Side-chain replacements in an antibody Fv directed at a flavodoxin-like domain

The starting design was an antibody Fv modelled against a flavodoxin-like domain-containing protein, with its two chains sitting across a helix and the neighboring strand and loops.

Target sequence: MDYQGKKCLIAYFSHAGMNYVSGKIVDLPVGNTERAAQMLRLFTGGDLFHIRTASVYPNDYQEVVKIAKKEKADNARPVLERDIDSIDDYDVIFLGYPNWCGTMPMALWTFLENHDFTDKTIYPFCTHEGSGVGHSLEDIHALCPTAKLGKSLALLGTTIEDAEDDIRRWLRD

Starting design: VH: QVQLVQSGAEVKKPGASVKVSCKASGYTFTDYYMNWVRQAPGQGLEWMGEISRGGRIKYYDEKFQGRVTMTRDTSISTAYMELSRLRSDDTAVYYCARSFLYSSLSADYWGQGTTVTVSS VL: DIQMTQSPSFLSASVGDRVTITCRASQSINSFLAWYQQKPEKAPKRLIYKASTLASGVPSRFSGSGSGTEFTLTISSLQPEDFATYYCQQNLTIHLTFGQGTKLEIK

Predicted complex (target, then binder):
């Protein structure tokens, strides 16, 4: 992975609160994708950008799932609370997201469509509970056809606390 | 040897602003993040925010969003923290503290502190 | 946010005693925890980082242990110069948090 000596952005979406983890609904003060993004910052020195929607997702897990399914079905572009002004200064984009409805949350479409990724390298990292990356890599490629899509990392949310070695190994590869 | 030398004590009225400087020496300034931490009289340590190594990214604690501005000038190896719309509960000692990627971003060197007193 | 809770808040001990201070995180922080010592009217001084790594120049009587949510700072034989307030700090997340402090007084 060619990130050393380059300016890195760690752009991610993460939902804290009630999440499905290992067959149970648990309250996560820091979501799994955010934990992965924070570790990635510690290892690479990359700049964090938390992709947040202007409308707050509810704490209730089933309501989040319902909203996520509707957003995908409607091909929605949720409005972001704020966006980074420009990504022009970054060479490498670490793009983090949970697997929602077999792909990335629709807020990622809003973010990816708002910026020019020409000549950038995108390294996806996806948190999941067994479904892996789903169709997200194809969706990223379709949204960012002029970017280089690098090696992805799929992280099991159930064992996110142990992901440190997986992330380090991914960065070395 | 590493030093972080902060500007002198300040007395301010409510509603004013204060800008504290932190001059670094003895290391490569742009290799390190700069944190700002304050301590009210008799109280614990409170993180205010961090500015990235090159100064382009700032992370502020929610409590200070909209009132704090952190900057750095690499040509003179100096970091700055400005706090606006001061009120009496902003009376504290303000510290700069550098952190390093390879020590897990823990704060290895601290400035001597700058006492800011906000009183009518 | 990840909250850090120290125990005890206050401790009085004699020179030569073994002293233990604990720090609990509201969510796992792996090993991304540091310990600081602050003497009256002085800036904090880093003792330990990454939970158990002793900082340069810190006496070997200081040690740290733990991972996940439970962490311990130990002083194996208390010295008069160890009178201070001790803080833990998590640095897994960008919004760093300190424990409330443990004031150690020497009898």
């Amino acid at each position: 992975m060619d990130y050393q000596g380059k300016k890195c952005l760690i752009a991610y979406f993460s939902h804290a609160g009630m999440n499905y983890v290992s067959g149970k609904i648990v309250d996560l003060p820091v979501g799994n994708t955010e934990r992965a993004a924070q570790m990635l910052r510690l290892f690479t020195g990359g700049d964090l950008f938390h992709i947040r929607t202007a409308s707050v997702y509810p704490n209730d897990y089933q309501e989040v799932v319902k909203i996520a399914k509707k957003e995908k079905a409607d091909n929605a572009r949720p409005v972001l609370e704020r966006d980074i002004d420009s990504i022009d200064d970054y060479d490498v984009i670490f793009l983090g997201y949970p697997n929602w409805c077999g792909t990335m949350p629709m807020a990622l479409w809003t973010f990816l469509e708002n910026h020019d990724f020409t000549d950038k390298t995108i390294y996806p990292f996806c948190t999941h509970e067994g479904s892996g990356v789903g169709h997200s890599l194809e969706d990223i490629h379709a949204l960012c056809p002029t970017a280089k899509l690098g090696k992805s990392l799929a992280l099991l949310g159930t064992t996110i606390e142990d992901a440190e070695d997986d992330i380090r190994r991914w960065l070395r590869d | 040897q590493v030093q972080l030398v902060q500007s002198g004590a300040e007395v301010k009225k409510p509603g004013a602003s204060v800008k504290v400087s932190c001059k670094a020496s003895g290391y490569t300034f742009t290799d390190y993040y700069m944190n700002w931490v304050r301590q009210a009289p008799g109280q614990g340590l409170e993180w205010m925010g961090e500015i990235s190594r090159g100064g382009r990214i700032k992370y502020y604690d929610e409590k200070f969003q909209g009132r704090v501005t952190m900057t750095r000038d690499t040509s003179i190896s100096t970091a700055y923290m400005e706090l606006s719309r001061l009120r009496s509960d902003d009376t504290a000692v303000y510290y700069c503290a550098r952190s390093f990627l390879y020590s897990s971003l823990s704060a290895d060197y601290w400035g001597q502190g700058t006492t800011v007193t906000v009183s009518s | 946010d990840i909250q850090m809770t120290q125990s005890p808040s206050f401790l009085s001990a004699s020179v030569g005693d073994r002293v233990t201070i604990t720090c609990r995180a509201s969510q796992s922080i792996n090993s991304f925890l540091a310990w600081y010592q602050q003497k009256p009217e002085k800036a904090p001084k880093r003792l330990i980082y990454k939970a158990s790594t002793l900082a340069s120049g810190v006496p070997s009587r200081f040690s740290g242990s733990g991972s996940g949510t439970e962490f311990t700072l130990t002083i194996s034989s208390l010295q008069p110069e160890d009178f201070a307030t001790y803080y833990c700090q998590q640095n897994l997340t960008i919004h760093l948090t300190f424990g409330q402090g443990t004031k150690l007084e020497i009898k």

Residues are numbered sequentially along each chain. Heavy L101, heavy L105 and light F32 gathered around L42 on the target helix, while heavy E50 formed a salt bridge with target R41. Other CDR-H2 residues lay along the target strand at D47 and L48, and CDR-L1 reached target V30, R35 and E161. All structures and binding changes described here were computational predictions, unconfirmed by measurement.

1. Heavy R53N was strongly disfavored by the calculation relative to the starting design. The arginine, in CDR-H2, had only grazed target G45, yet with the shorter, neutral asparagine the Fv could not be placed reliably. So slight a contact did not explain so large a loss.

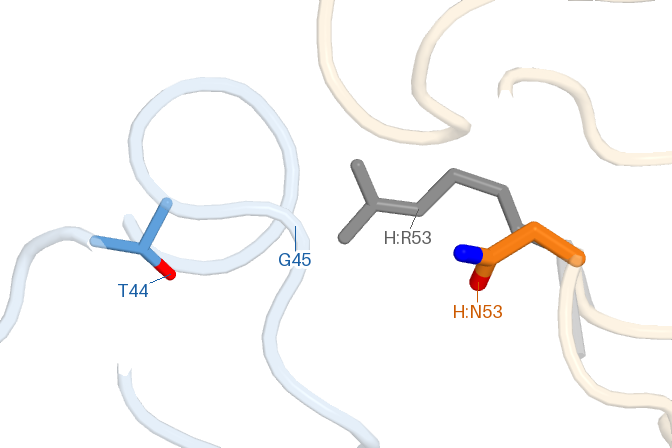
Heavy R53N is overlaid on the earlier pose near target T44 and G45, with the old side chain gray, the new one orange and target residues blue. In every panel, a dashed line is a polar contact in that particular model; the description keeps to bonds found in a majority of the models.

2. Heavy S104R sent computed binding sharply down. The CDR-H3 serine had just reached target L42, and the candidate had no dependable binding mode. A long, charged side chain was probably hard to accommodate beside that leucine.

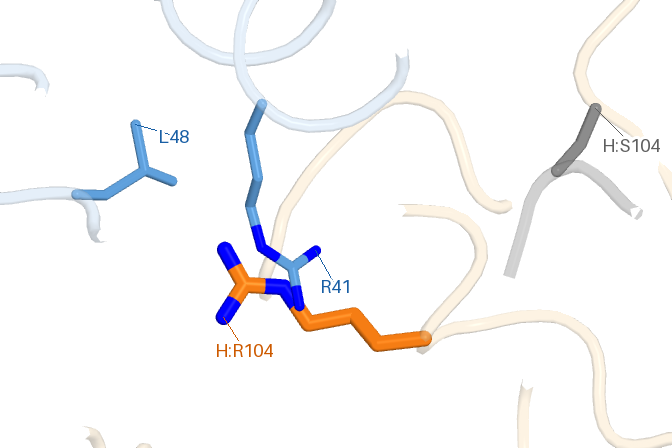
Heavy S104R is superimposed on the earlier pose beside target R41 and L48.

3. Heavy S104A was predicted to be helpful, and the candidate became the running best. Alanine, like serine, only brushed target L42. Elsewhere, heavy Y33 lost its hydrogen bond to the target G45 backbone, and light K50 was no longer near the like charge of target R168. Removing a hydroxyl beside a nonpolar residue may have helped, as may the eased repulsion.

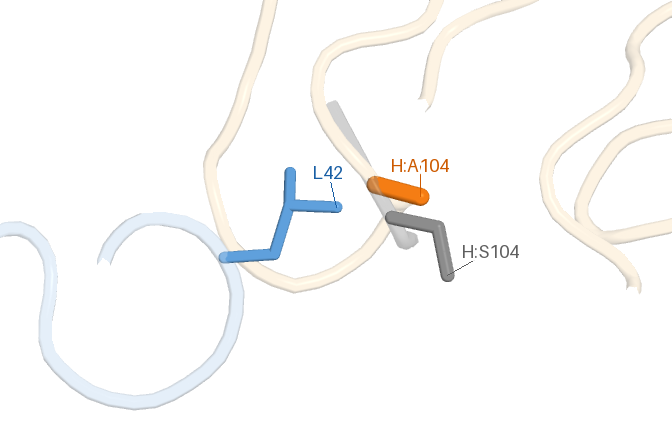
Heavy S104A is shown next to target L42.

4. Heavy E50D/R53K greatly underperformed the running best in silico. Heavy E50 had paired with target R41, and heavy R53 had skimmed target G45. Both replacements conserved charge, but no credible complex emerged. The shorter aspartate might have fallen short of target R41, although the two effects could not be separated.

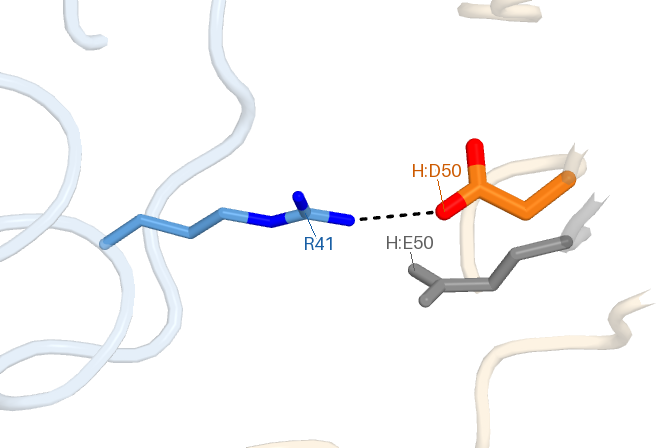
Heavy E50D is shown with target R41.

5. Heavy Y59M/light N30W was predicted to be very harmful. The tyrosine had rested against target L48 and hydrogen-bonded to its backbone, while the asparagine had bonded to target R35 and the E161 backbone. The candidate's placement was uncertain. Methionine lacks the hydroxyl and tryptophan is far bulkier than an amide, so either replacement could have been responsible.

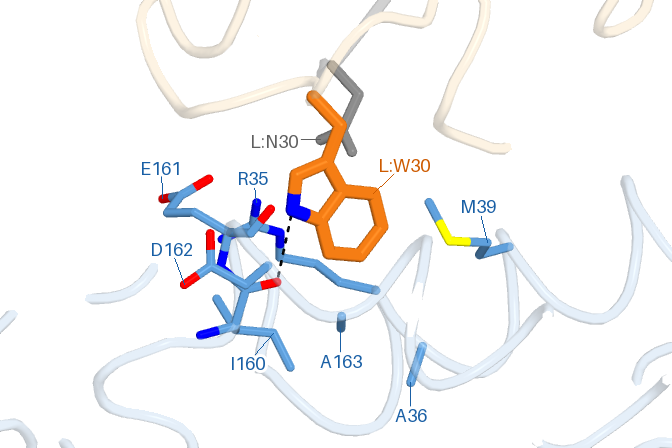
Light N30W appears among target R35, A36, M39 and I160 to A163.

6. Light S28K lowered computed binding. This CDR-L1 position kept its backbone hydrogen bond to target R35 and its contact with E161, and lysine added a salt bridge to target D162. Heavy Y33 and L105 regained contacts with target G45 and R41, respectively, but light I2 lost its packing against target V30 and light Q27 its hydrogen bond there. The new ion pair apparently did not repay that disturbance.

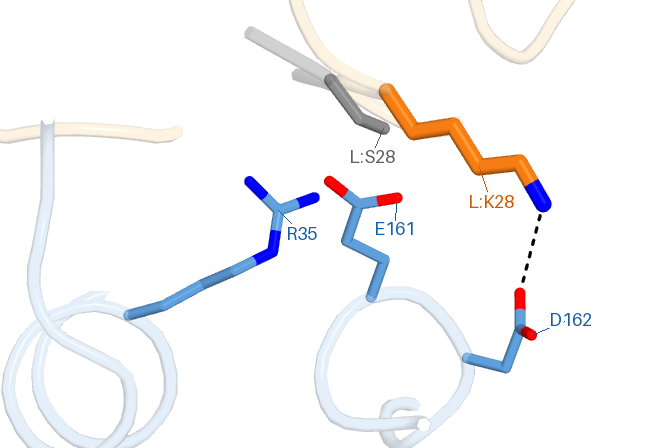
Light S28K is drawn with target R35, E161 and D162.

7. Heavy I57R was predicted to destabilize the complex severely. The CDR-H2 isoleucine had lain against target D47, and with arginine the model found no convincing arrangement. Although a positive charge might seem to suit an aspartate, the position may have depended on the fit of a compact, nonpolar side chain.

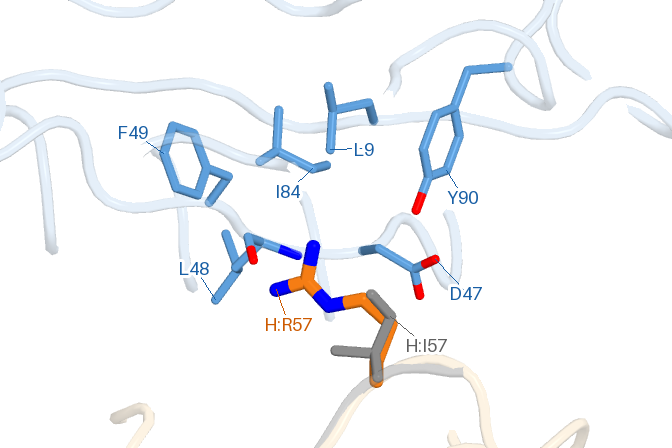
Heavy I57R is laid onto the earlier pose near target D47, L48, F49, I84 and Y90.

8. With heavy R53S, computed binding fell steeply. A marginal contact with target G45 again gave way to an unreliable model. Serine and asparagine both sacrificed length and positive charge, so arginine may have served by complementing the acidic target surface around D47, though no direct contact established this.

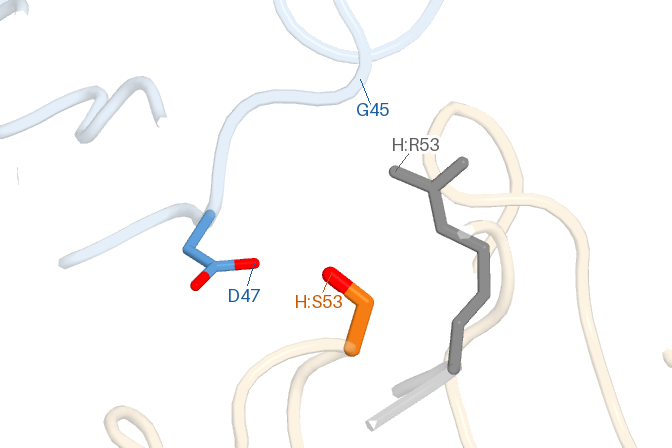
Heavy R53S is shown near target G45 and D47.

9. Light Q27M/I94V outperformed the running best in silico, and both replacements were carried forward with heavy S104A. In CDR-L1, methionine stayed against target V30 but gave up glutamine's hydrogen bond to that backbone and its contact with target P29. In CDR-L3, valine retained isoleucine's contact with target L48, and also met target R41 and made a backbone hydrogen bond to Q38. Heavy Y33 recovered its bond to target G45, heavy L101 reached target T44 and light F32 reached target E164, while light I2 left target V30. The smaller valine may have let the Fv settle against the helix, but neither replacement was tested alone.

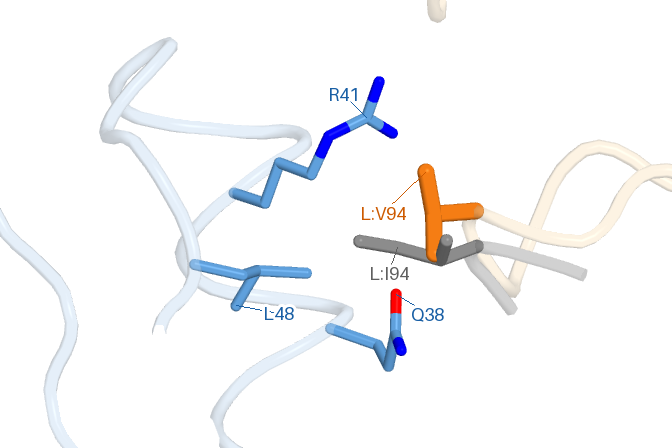
Light I94V is drawn with target Q38, R41 and L48.

10. Heavy L105F was predicted to stabilize the complex and joined the running best. In CDR-H3, leucine had been leaning on target L42, whereas phenylalanine covered both R41 and L42. Heavy R56 also gained packing against target D89, and heavy R53 lost a hydrogen bond it had by then formed with the target G45 backbone. The broad ring plausibly suited the surface formed by a leucine and the long stem of an arginine.

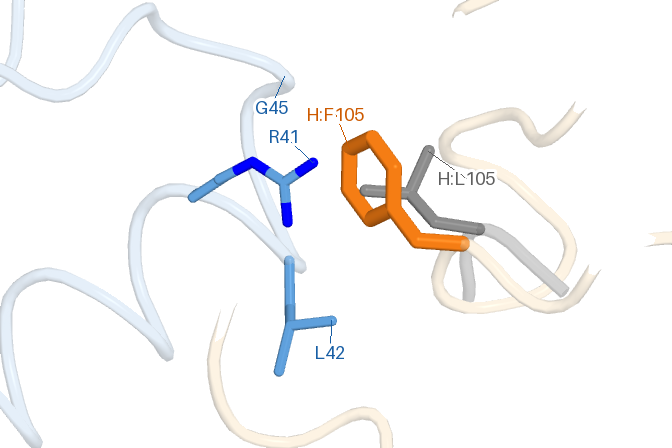
Heavy L105F appears beside target R41, L42 and G45.

11. The calculation disfavored light L92M. The CDR-L3 leucine had made only glancing contacts with target R35, Q38, M39 and L42. Methionine pressed more closely on target R35, but packing was lost between heavy R56 and target D89 and between light F32 and target E164. A closer local contact seemed to come at the expense of the wider fit.

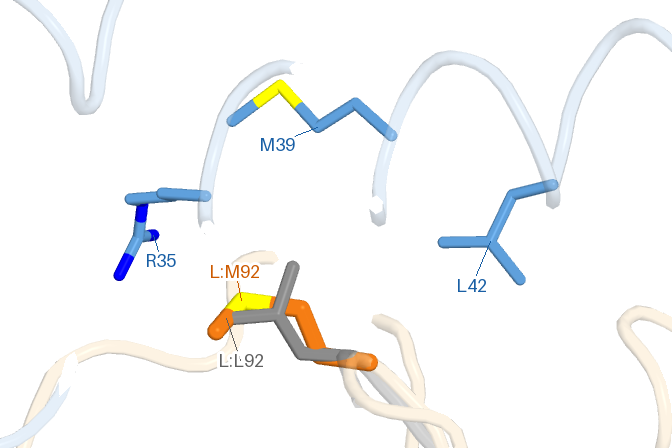
Light L92M is shown with target R35, M39 and L42.

12. Heavy Y59K was predicted to be highly harmful. Tyrosine had supplied both packing and a hydrogen bond at target L48, and the lysine candidate could not be positioned with confidence. Lysine can donate hydrogen bonds, but its flexible, charged chain was probably a poor substitute for a ring holding a hydroxyl against the strand.

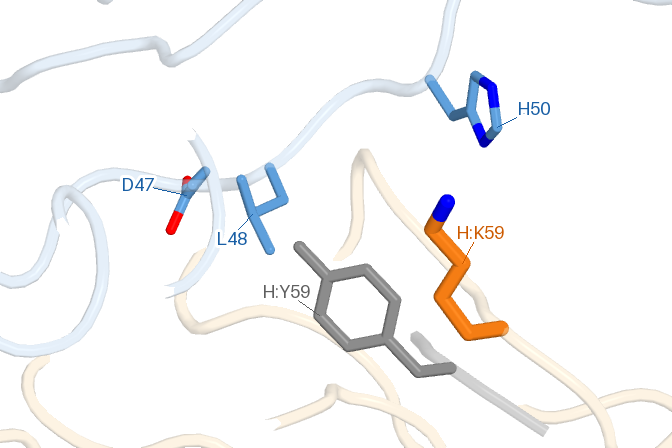
Heavy Y59K is drawn near target D47, L48 and H50.

13. Computed binding went down with light F32K. The CDR-L1 ring had contacted target L42 and E164. Lysine kept the first contact and turned the second into a salt bridge, but also came close to the positive target R168. That repulsion, together with the loss of aromatic surface, likely outweighed the ion pair.

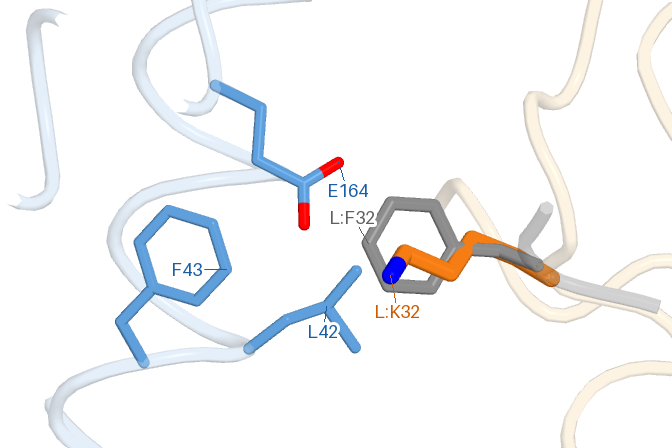
Light F32K appears with target L42, F43 and E164.

14. Heavy R53E/L101F was heavily disfavored by the calculation. Heavy L101 had nestled against target L42, F43, T44 and G45 at the end of the helix, with heavy R53 at the fringe of G45. No trustworthy complex was obtained. The larger ring may have crowded this site, but other replacements of heavy R53 had fared as badly on their own, so the charge reversal could have sufficed.

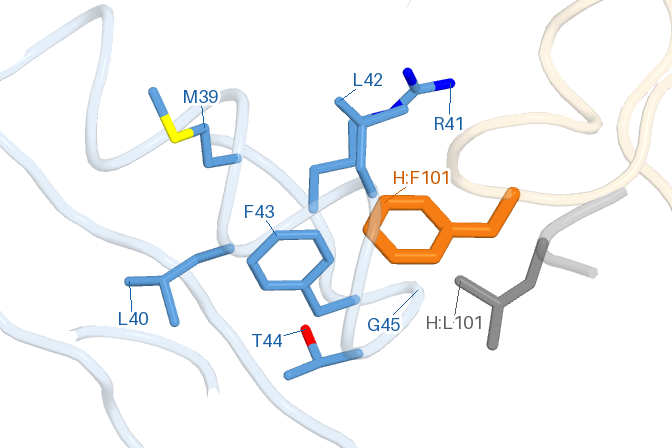
Heavy L101F is overlaid on the earlier pose beside target M39 to G45.

15. Light S28G/N91E underperformed by a wide margin in silico. Light S28 had engaged target R35 and E161, light N91 had lightly met target L42, and the candidate's orientation was left unresolved. Glycine could have loosened CDR-L1, or glutamate could have brought an unpaired charge toward the leucine; the pair did not distinguish these possibilities.

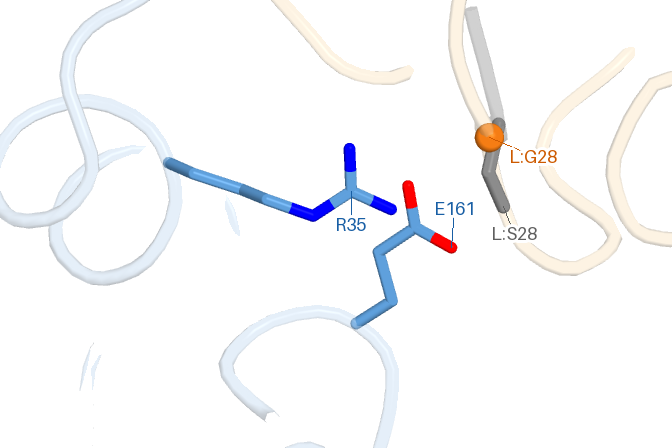
Light S28G is shown with target R35 and E161.

16. Heavy I57K/light N91L was predicted to be strongly destabilizing. The isoleucine had contacted target D47 and the asparagine had grazed target L42, but no reliable binding mode remained. The result echoed heavy I57R, consistent with a poor fit for long, positive side chains there, although the light-chain replacement may also have contributed.

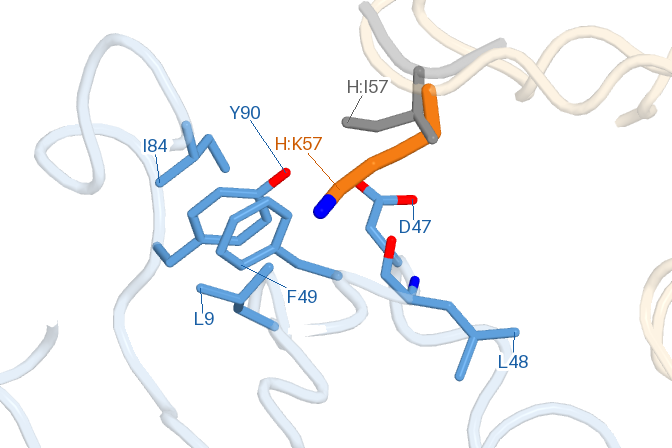
Heavy I57K is superimposed on the earlier pose near target D47, L48, F49, I84 and Y90.

17. Light L92H produced a large drop in computed binding. Histidine kept leucine's faint contacts with target R35, Q38 and L42, but not M39. Light N30 lost its hydrogen bonds to target R35 and the E161 backbone, and light S28 no longer lay against E161. Meanwhile, heavy Y33 gained bonds to target D47 and the G46 backbone, and heavy I57 met target I84. The polar ring may have shifted the Fv, costing CDR-L1 more than the heavy chain gained.

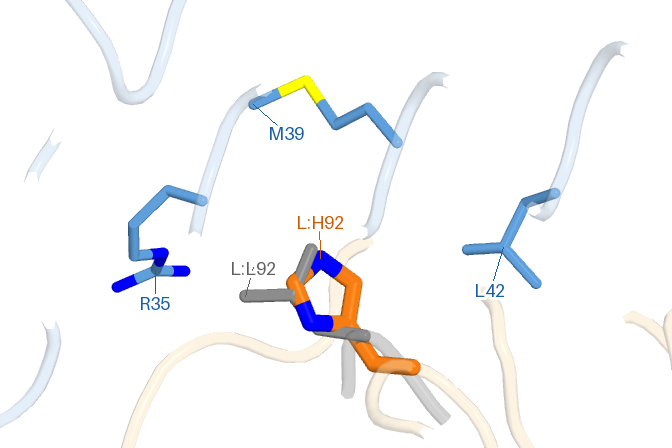
Light L92H is drawn beside target R35, M39 and L42.

The best design overall was candidate 10, which carried heavy S104A/L105F and light Q27M/I94V. Its predicted binding was far better than that of the starting design, and its interface was modelled with moderate confidence.

Final design: VH: QVQLVQSGAEVKKPGASVKVSCKASGYTFTDYYMNWVRQAPGQGLEWMGEISRGGRIKYYDEKFQGRVTMTRDTSISTAYMELSRLRSDDTAVYYCARSFLYSAFSADYWGQGTTVTVSS VL: DIQMTQSPSFLSASVGDRVTITCRASMSINSFLAWYQQKPEKAPKRLIYKASTLASGVPSRFSGSGSGTEFTLTISSLQPEDFATYYCQQNLTVHLTFGQGTKLEIK

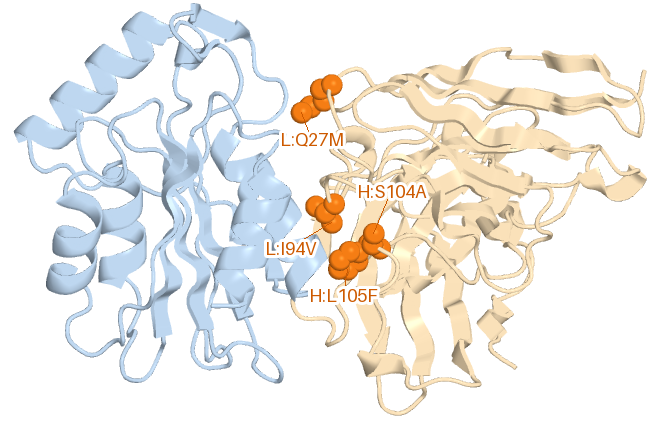
The whole final complex is shown with the target pale blue, the binder pale orange and the side chains that differ from the start as orange spheres.

Against this target, the predictions favored nonpolar cover for the helix around R41 and L42: leucine at heavy 101, a small alanine at heavy 104, and phenylalanine at heavy 105 and light 32. Leucine was preferred to methionine or histidine at light 92, and light M27 and V94 were favored as a pair. Polar anchors framed this center in the best model, with heavy E50 on target R41, heavy R56 on target D89, heavy Y59 on the target L48 backbone, and light S28 and N30 on target R35 and E161. The calculation also favored keeping isoleucine at heavy 57 and arginine at heavy 53, despite the latter's sparse contacts.

The clearest thing to avoid was a new long, positive side chain. Lysine or arginine was predicted to be harmful at heavy 57, 59 and 104, and also at light 28 and 32, where lysine gained a salt bridge and computed binding still went down.